Biochemist: The target is vacuolar proton pump subunit F from Nosema bombycis: MPNKTQIGIIGDEDTLNGFMIAGIPHGPNLVQVSPSTHEDDLKTIFSTLVRMKGLSILLVSDFVSKKIKEEIEKHNSKELPFVFVIPSRNEGQKDEE

The starting antibody Fv is: VH: QVQLQESGPGLVAPSQSLSITCTVSGFSLTDYNVNWVRQPPGKGLEWLGMITDDGSTSYNSALKSRLSISKDNSKSQVFLKMNSLHTDDTARYYCARSEDAHFAYWGQGTTLTVSS VL: DIVLTQSPASLSASVGETVTITCRASGNINFLFAWYQQKQGKSPQLLVYSATDLADGVPSRFSGSGSGTQYSLKINSLQPEDFGSYYCQHLINRIFTFGGGTKLEIK

Backbone model:
């Protein structure tokens, strides 16, 4: 097996910034998307990342996973990377000004 | 082993229609997307459109009203049709297989001249 | 629609120099970005995909970088065979877009 130490992420800016602060290096493995990102782009980003060498884990924000559920299910646990869905940060937060 | 080859009419008069065929080998059209790209003499590359493995299409927005892409999976052929030709449509026309978001395999191209 | 502005349009450099070609998007884009080399009279050839990955057989003197709205192709230690045209390309919303090209001339 090649050395598999990288984590990939598909998520919003706040999510990616949190992981970069925690020490995950910036690179093509960290892909910023938004709720307005077209479903076909999300599918292409996902397929590109699951084929990326050196990726053992791919984290997908909840709002993304809802749009590409079939693609994730087709990939699930048959080969690296292992794909996990992470919660969307934005729900429940309320600005008090 | 992967090969794409374009064939077309070479010379066409203005206002006529273009039909170019891309014949592929070494892969199945049910597994990969195929794209059309053109290049006018001395100018840059212009993407024209794509047909996906499942048969859906997308087109360059500026040319969309004049373009149609179709395919025959059993014959390993992709077809580009362009209506209402202008002299500005003079170019070399390529077909290319896309991997996810890039073109690793290109045909040699076929030249179309639009001239009266 | 996203427009890719590629610069410079033309560039002259000597063998052994390092050159950088840039491509700037009119809006924020993702890493689905590629670079191509085209020799006179030939089909384009893929150099870099996914912004930073070298295609098979491409010399390590080529490298891609960038994020957001700006992407670059760097050629270290320029060789005579590097003469030709270079194009950037991006995919968004099922639309592929090419940059306008850079003609690289070897002095």

Structural biologist: Every structure and binding effect here comes from prediction rather than measurement.

Biochemist: The first round pairs A101D in the heavy chain (HC) with I92L in the light chain (LC), numbering each chain sequentially. What happens?

Structural biologist: HC Ala101 grazes target Thr44, and LC Ile92 grazes target Asp41. Predicted affinity decreases, so the starting design remains the template, our best so far. No reliable pose emerges, and such faint contacts don't explain the loss.

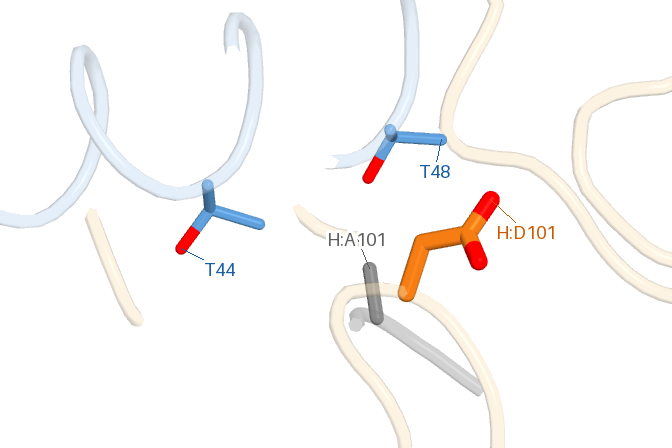
HC A101D near target Thr44 and Thr48, with the old side chain gray, the new one orange and target residues blue. These views use one predicted model apiece and draw its polar contacts as dashes; the text counts only contacts that most of the models share.

Biochemist: What about HC D100S with LC F31T?

Structural biologist: HC Asp100 hydrogen-bonds to target Ser47 and forms a salt bridge with Arg51, while LC Phe31 rests against target Pro28, Val31, Thr48, Leu49 and Met52. Computed binding goes down sharply. The pose is uncertain, but losing either the charge pair or the hydrophobic cover could be responsible.

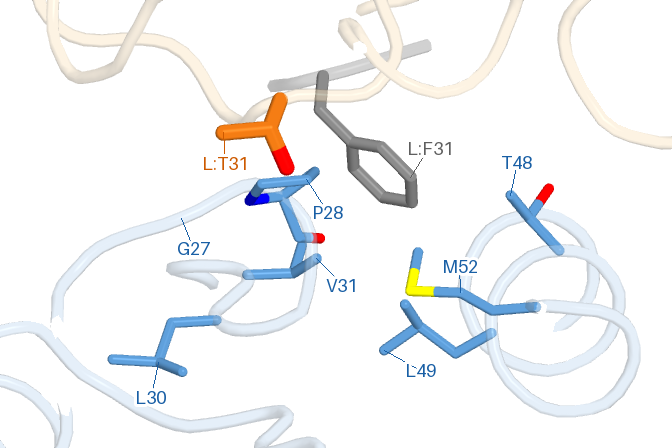
LC F31T beside target Pro28, Val31, Thr48, Leu49 and Met52.

Biochemist: And HC D100K with LC N30D?

Structural biologist: HC Asp100 has those same partners, and LC Asn30 brushes target Val31 and Ile45. The pair is predicted to be very damaging, with no trustworthy pose. Lysine may repel target Arg51, though the new aspartate could also sit poorly beside hydrophobic residues.

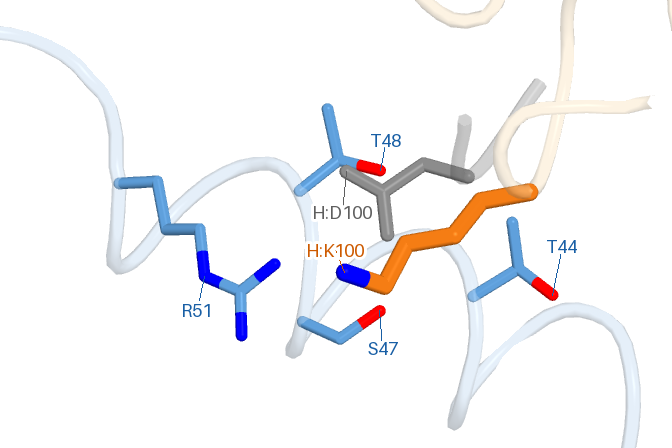
HC D100K near target Ser47 and Arg51.

Biochemist: How does LC R94K fare alone?

Structural biologist: LC Arg94, in CDR-L3, lies against target Asp40 and forms a salt bridge with it. Predicted affinity decreases, and the binder's placement is unclear. Lysine keeps the charge, so arginine's reach or hydrogen-bonding geometry may matter in this template.

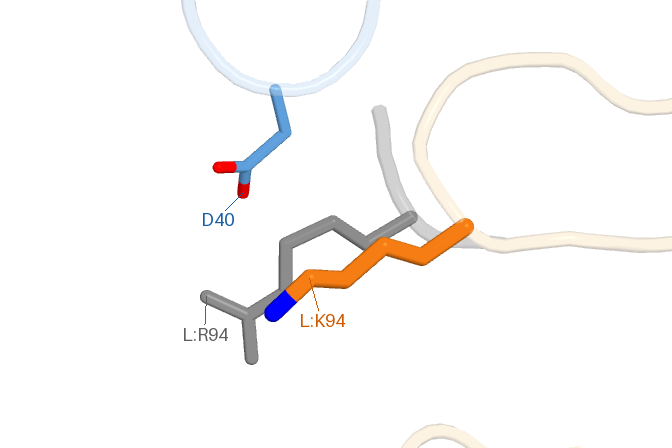
LC R94K beside target Asp40.

Biochemist: Next comes HC D100R with LC T52S.

Structural biologist: HC Asp100 engages target Ser47 and Arg51, whereas LC Thr52 only skims target Pro28. Computed binding goes down steeply, without a dependable pose. Placing another positive charge opposite target Arg51 seems the likelier cause.

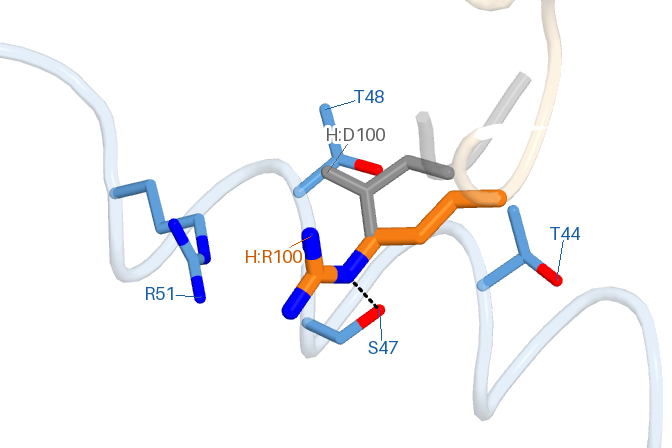
HC D100R near target Ser47 and Arg51.

Biochemist: What does LC N93R do?

Structural biologist: LC Asn93 makes a backbone hydrogen bond with target Asp41. The substitution is predicted to be advantageous and enters the template. Arginine keeps that bond and also reaches target His38. The added contact probably helps, as may positive charge near target Asp40 and Asp41.

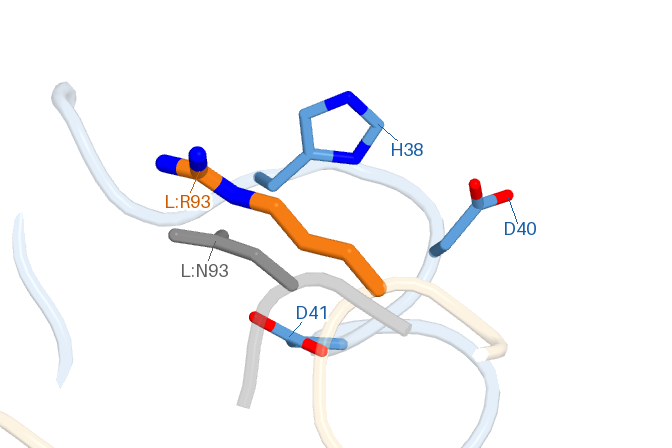
LC N93R near target His38, Asp40 and Asp41.

Biochemist: And LC L91H?

Structural biologist: LC Leu91 sits against Thr44 on the target's helix. Predicted affinity decreases greatly. There is no convincing pose to inspect, but a rigid, polar ring may fit badly where leucine lies.

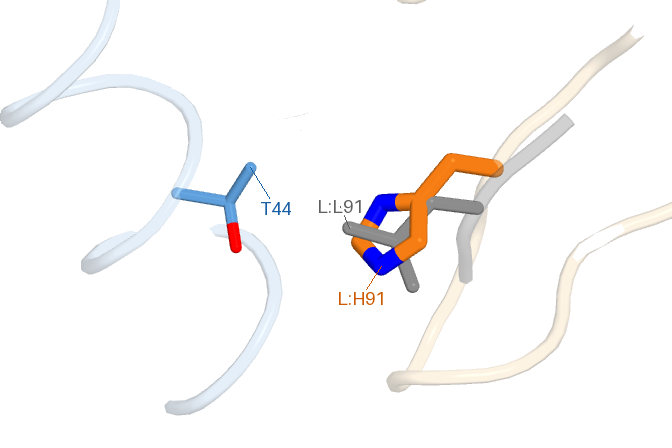
LC L91H beside target Thr44.

Biochemist: What about LC S50R, in CDR-L2?

Structural biologist: LC Ser50 hardly reaches target Thr48. The substitution is predicted to be tolerated, with no real gain, so the template stays. Arginine leans on target Thr48 and Met52, but LC Phe31 loses target Ile45, and those changes may cancel.

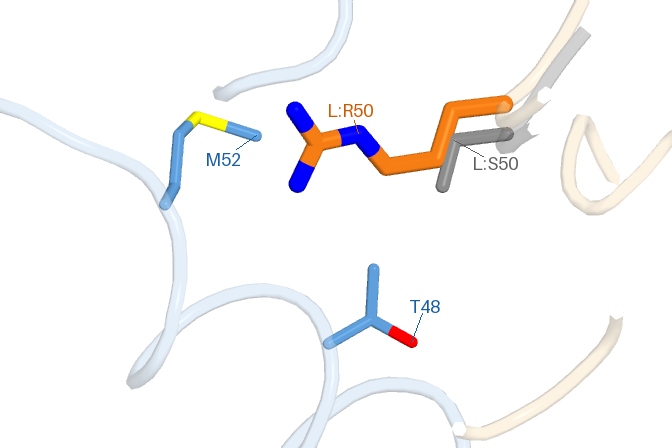
LC S50R near target Thr48 and Met52.

Biochemist: Now HC D100N with LC L32I?

Structural biologist: In this template HC Asp100 contacts target Ser47, Thr48 and Arg51, with its hydrogen bond and salt bridge intact. LC Leu32 covers target Thr44 and Thr48. Computed binding goes down. Asparagine still touches target Ser47 and hydrogen-bonds to Thr48, while isoleucine trades target Thr48 for Ile45. The lost salt bridge is a plausible cause, though either substitution could contribute.

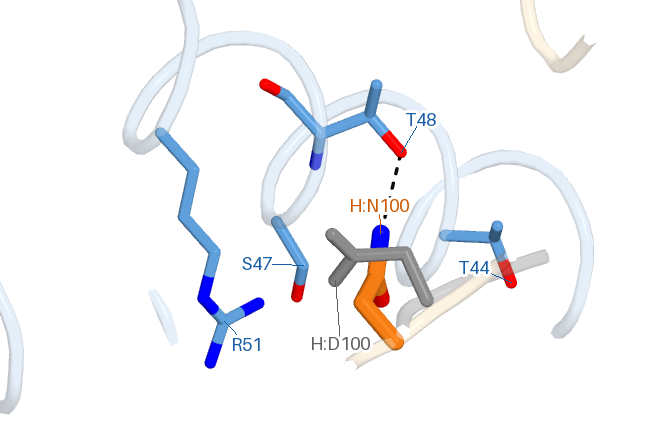
HC D100N near target Ser47, Thr48 and Arg51.

Biochemist: How about LC L91Y with LC R93P?

Structural biologist: LC Leu91 meets target Thr44, and LC Arg93 contacts target His38 and bonds through its backbone to Asp41. Together they are predicted to be severely damaging, and the pose is unresolved. Tyrosine may crowd the helix, while proline constrains the loop and has no backbone NH to donate.

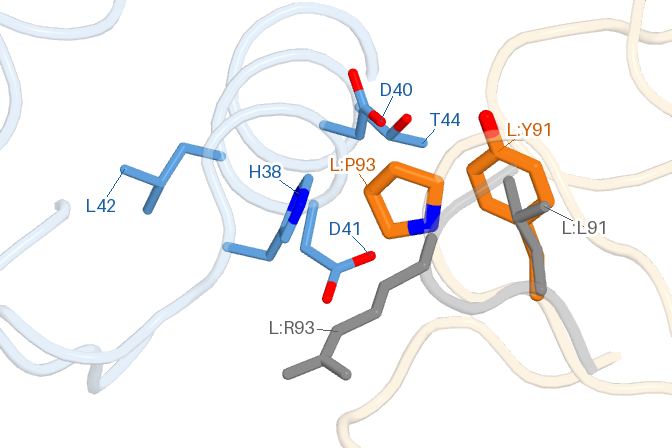
LC R93P and L91Y, overlaid on the earlier pose, near target His38, Asp41 and Thr44.

Biochemist: And LC F31I with the reversion LC R93N?

Structural biologist: LC Phe31 here covers target Val31, Ile45 and Thr48, and LC Arg93 meets target His38 and Asp41. Predicted affinity is essentially unchanged, so neither is kept. Isoleucine contacts target Pro28, Val31, Thr48, Leu49 and Met52, while asparagine keeps the backbone bond but loses target His38. LC Asn30, Ala51 and Asp53 also gain contacts with target Val31, Pro28 and Lys53, respectively, so gains may offset the reversion.

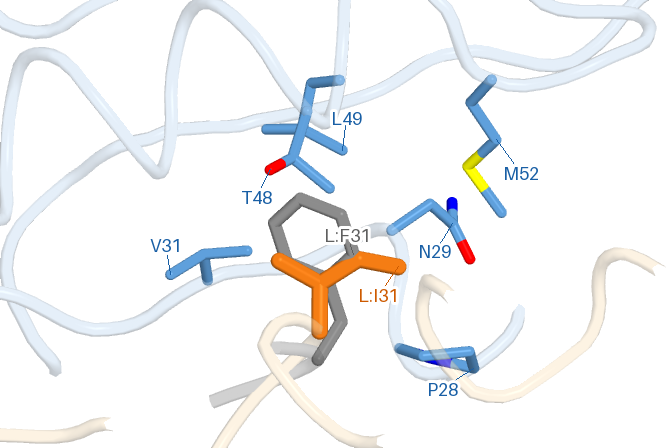
LC F31I near target Pro28, Val31, Leu49 and Met52, with the old binder overlaid on the new pose.

Biochemist: What happens with LC S50N and LC I92R?

Structural biologist: LC Ser50 grazes target Thr48, and LC Ile92 grazes target Asp41. Computed binding goes up, and both join the template. The new residues touch those partners just as faintly, so contacts don't explain the gain. Attraction between arginine and the target's nearby aspartates is one possibility.

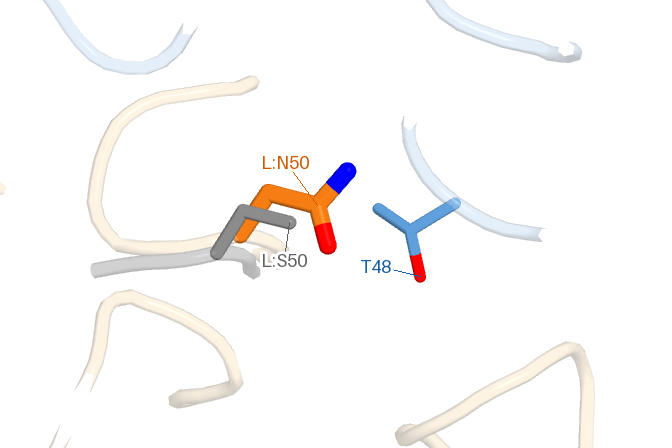
LC S50N near target Thr48.

Biochemist: Next, LC F31L with LC R94K?

Structural biologist: LC Phe31 lies against target Val31, Ile45, Thr48 and Leu49. LC Arg94 touches target Asp40, now without a salt bridge. Predicted affinity increases, and both are carried forward. Leucine exchanges target Val31 for Pro28, and lysine stays on target Asp40. LC Leu32 gains target Ile45, while LC Leu91 loses target Thr44. Leucine may fit the patch better, and lysine may cost less than before because the bridge is already gone.

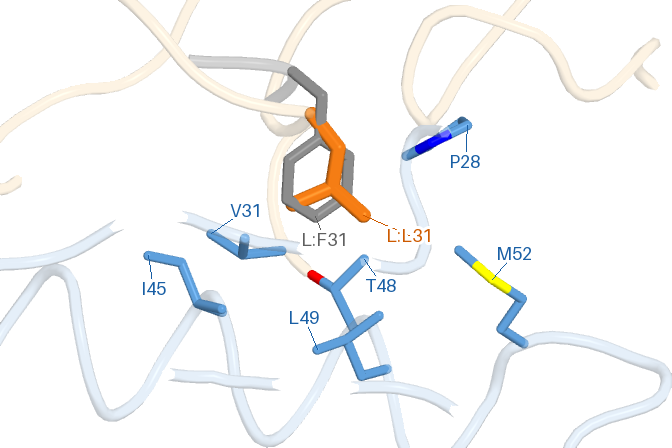
LC F31L among target Pro28, Val31, Ile45, Thr48 and Leu49.

Biochemist: And LC A51V?

Structural biologist: LC Ala51 has no consistent contact with the target. This substitution is predicted to be advantageous and updates the template. Valine reaches target Pro28, and LC Leu31 picks up target Val31. The larger nonpolar side chain probably fills out the edge of the hydrophobic patch.

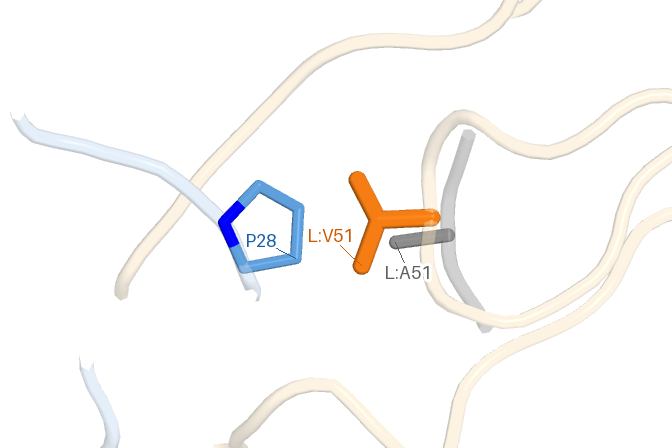
LC A51V beside target Pro28.

Biochemist: What about LC L32F with LC R93K?

Structural biologist: LC Leu32 nestles against target Thr44, Ile45 and Thr48, while LC Arg93 contacts target His38 and Asp41. Computed binding goes down heavily, leaving no credible pose. Phenylalanine may be too bulky against the helix, or lysine may replace arginine poorly.

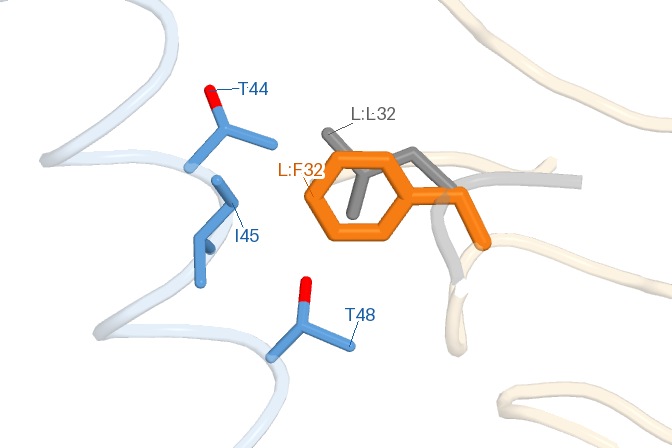
LC L32F near target Thr44, Ile45 and Thr48.

Biochemist: And LC R92Y with LC K94T?

Structural biologist: LC Arg92 brushes target Asp41, and LC Lys94 rests on target Asp40. Predicted affinity decreases sharply. Tyrosine and threonine keep the same contacts, which suggests that the cost lies in removing positive charge beside these aspartates.

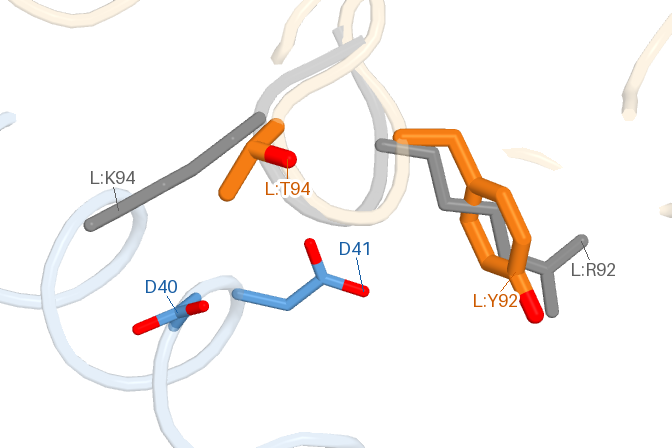
LC K94T and R92Y near target Asp40 and Asp41.

Biochemist: Which design comes out best overall?

Structural biologist: The template carrying LC F31L, S50N, A51V, I92R, N93R and R94K, with a confidently modelled interface and predicted affinity far above the start: VH: QVQLQESGPGLVAPSQSLSITCTVSGFSLTDYNVNWVRQPPGKGLEWLGMITDDGSTSYNSALKSRLSISKDNSKSQVFLKMNSLHTDDTARYYCARSEDAHFAYWGQGTTLTVSS VL: DIVLTQSPASLSASVGETVTITCRASGNINLLFAWYQQKQGKSPQLLVYNVTDLADGVPSRFSGSGSGTQYSLKINSLQPEDFGSYYCQHLRRKIFTFGGGTKLEIK

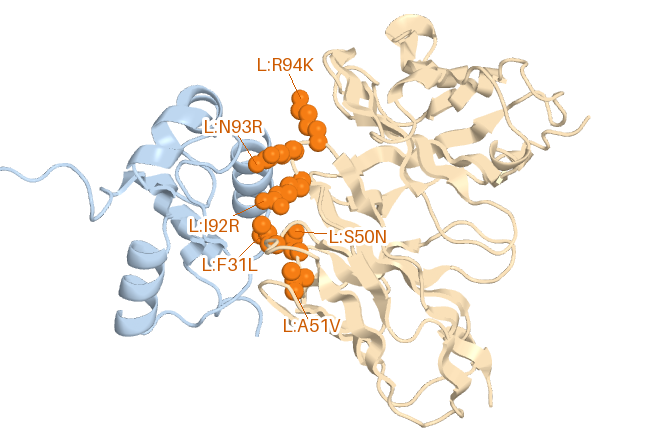
The final complex, with the target pale blue, the binder pale orange and side chains that differ from the start as orange spheres.

Biochemist: So what does this target want from a binder?

Structural biologist: The predictions favor an aspartate at HC 100, facing target Ser47 and Arg51. Every variant replacing it fares worse, although each carries a second substitution. They also favor aliphatic side chains, with LC Leu31, Leu32 and Val51 covering the patch formed by target Pro28, Val31, Thr44, Ile45, Thr48 and Leu49. At the patch's edge, LC Asn50 meets target Met52, in a position that seems permissive.

Near target His38, Asp40 and Asp41, the predictions favor positive residues at LC 92 to 94, with the clearest evidence for LC Arg93, which keeps its backbone hydrogen bond. They argue against rings at LC 91 and, less directly, against phenylalanine at LC 32, a small polar residue at LC 31, proline at LC 93, positive charge at HC 100 and stripping positive charge from CDR-L3.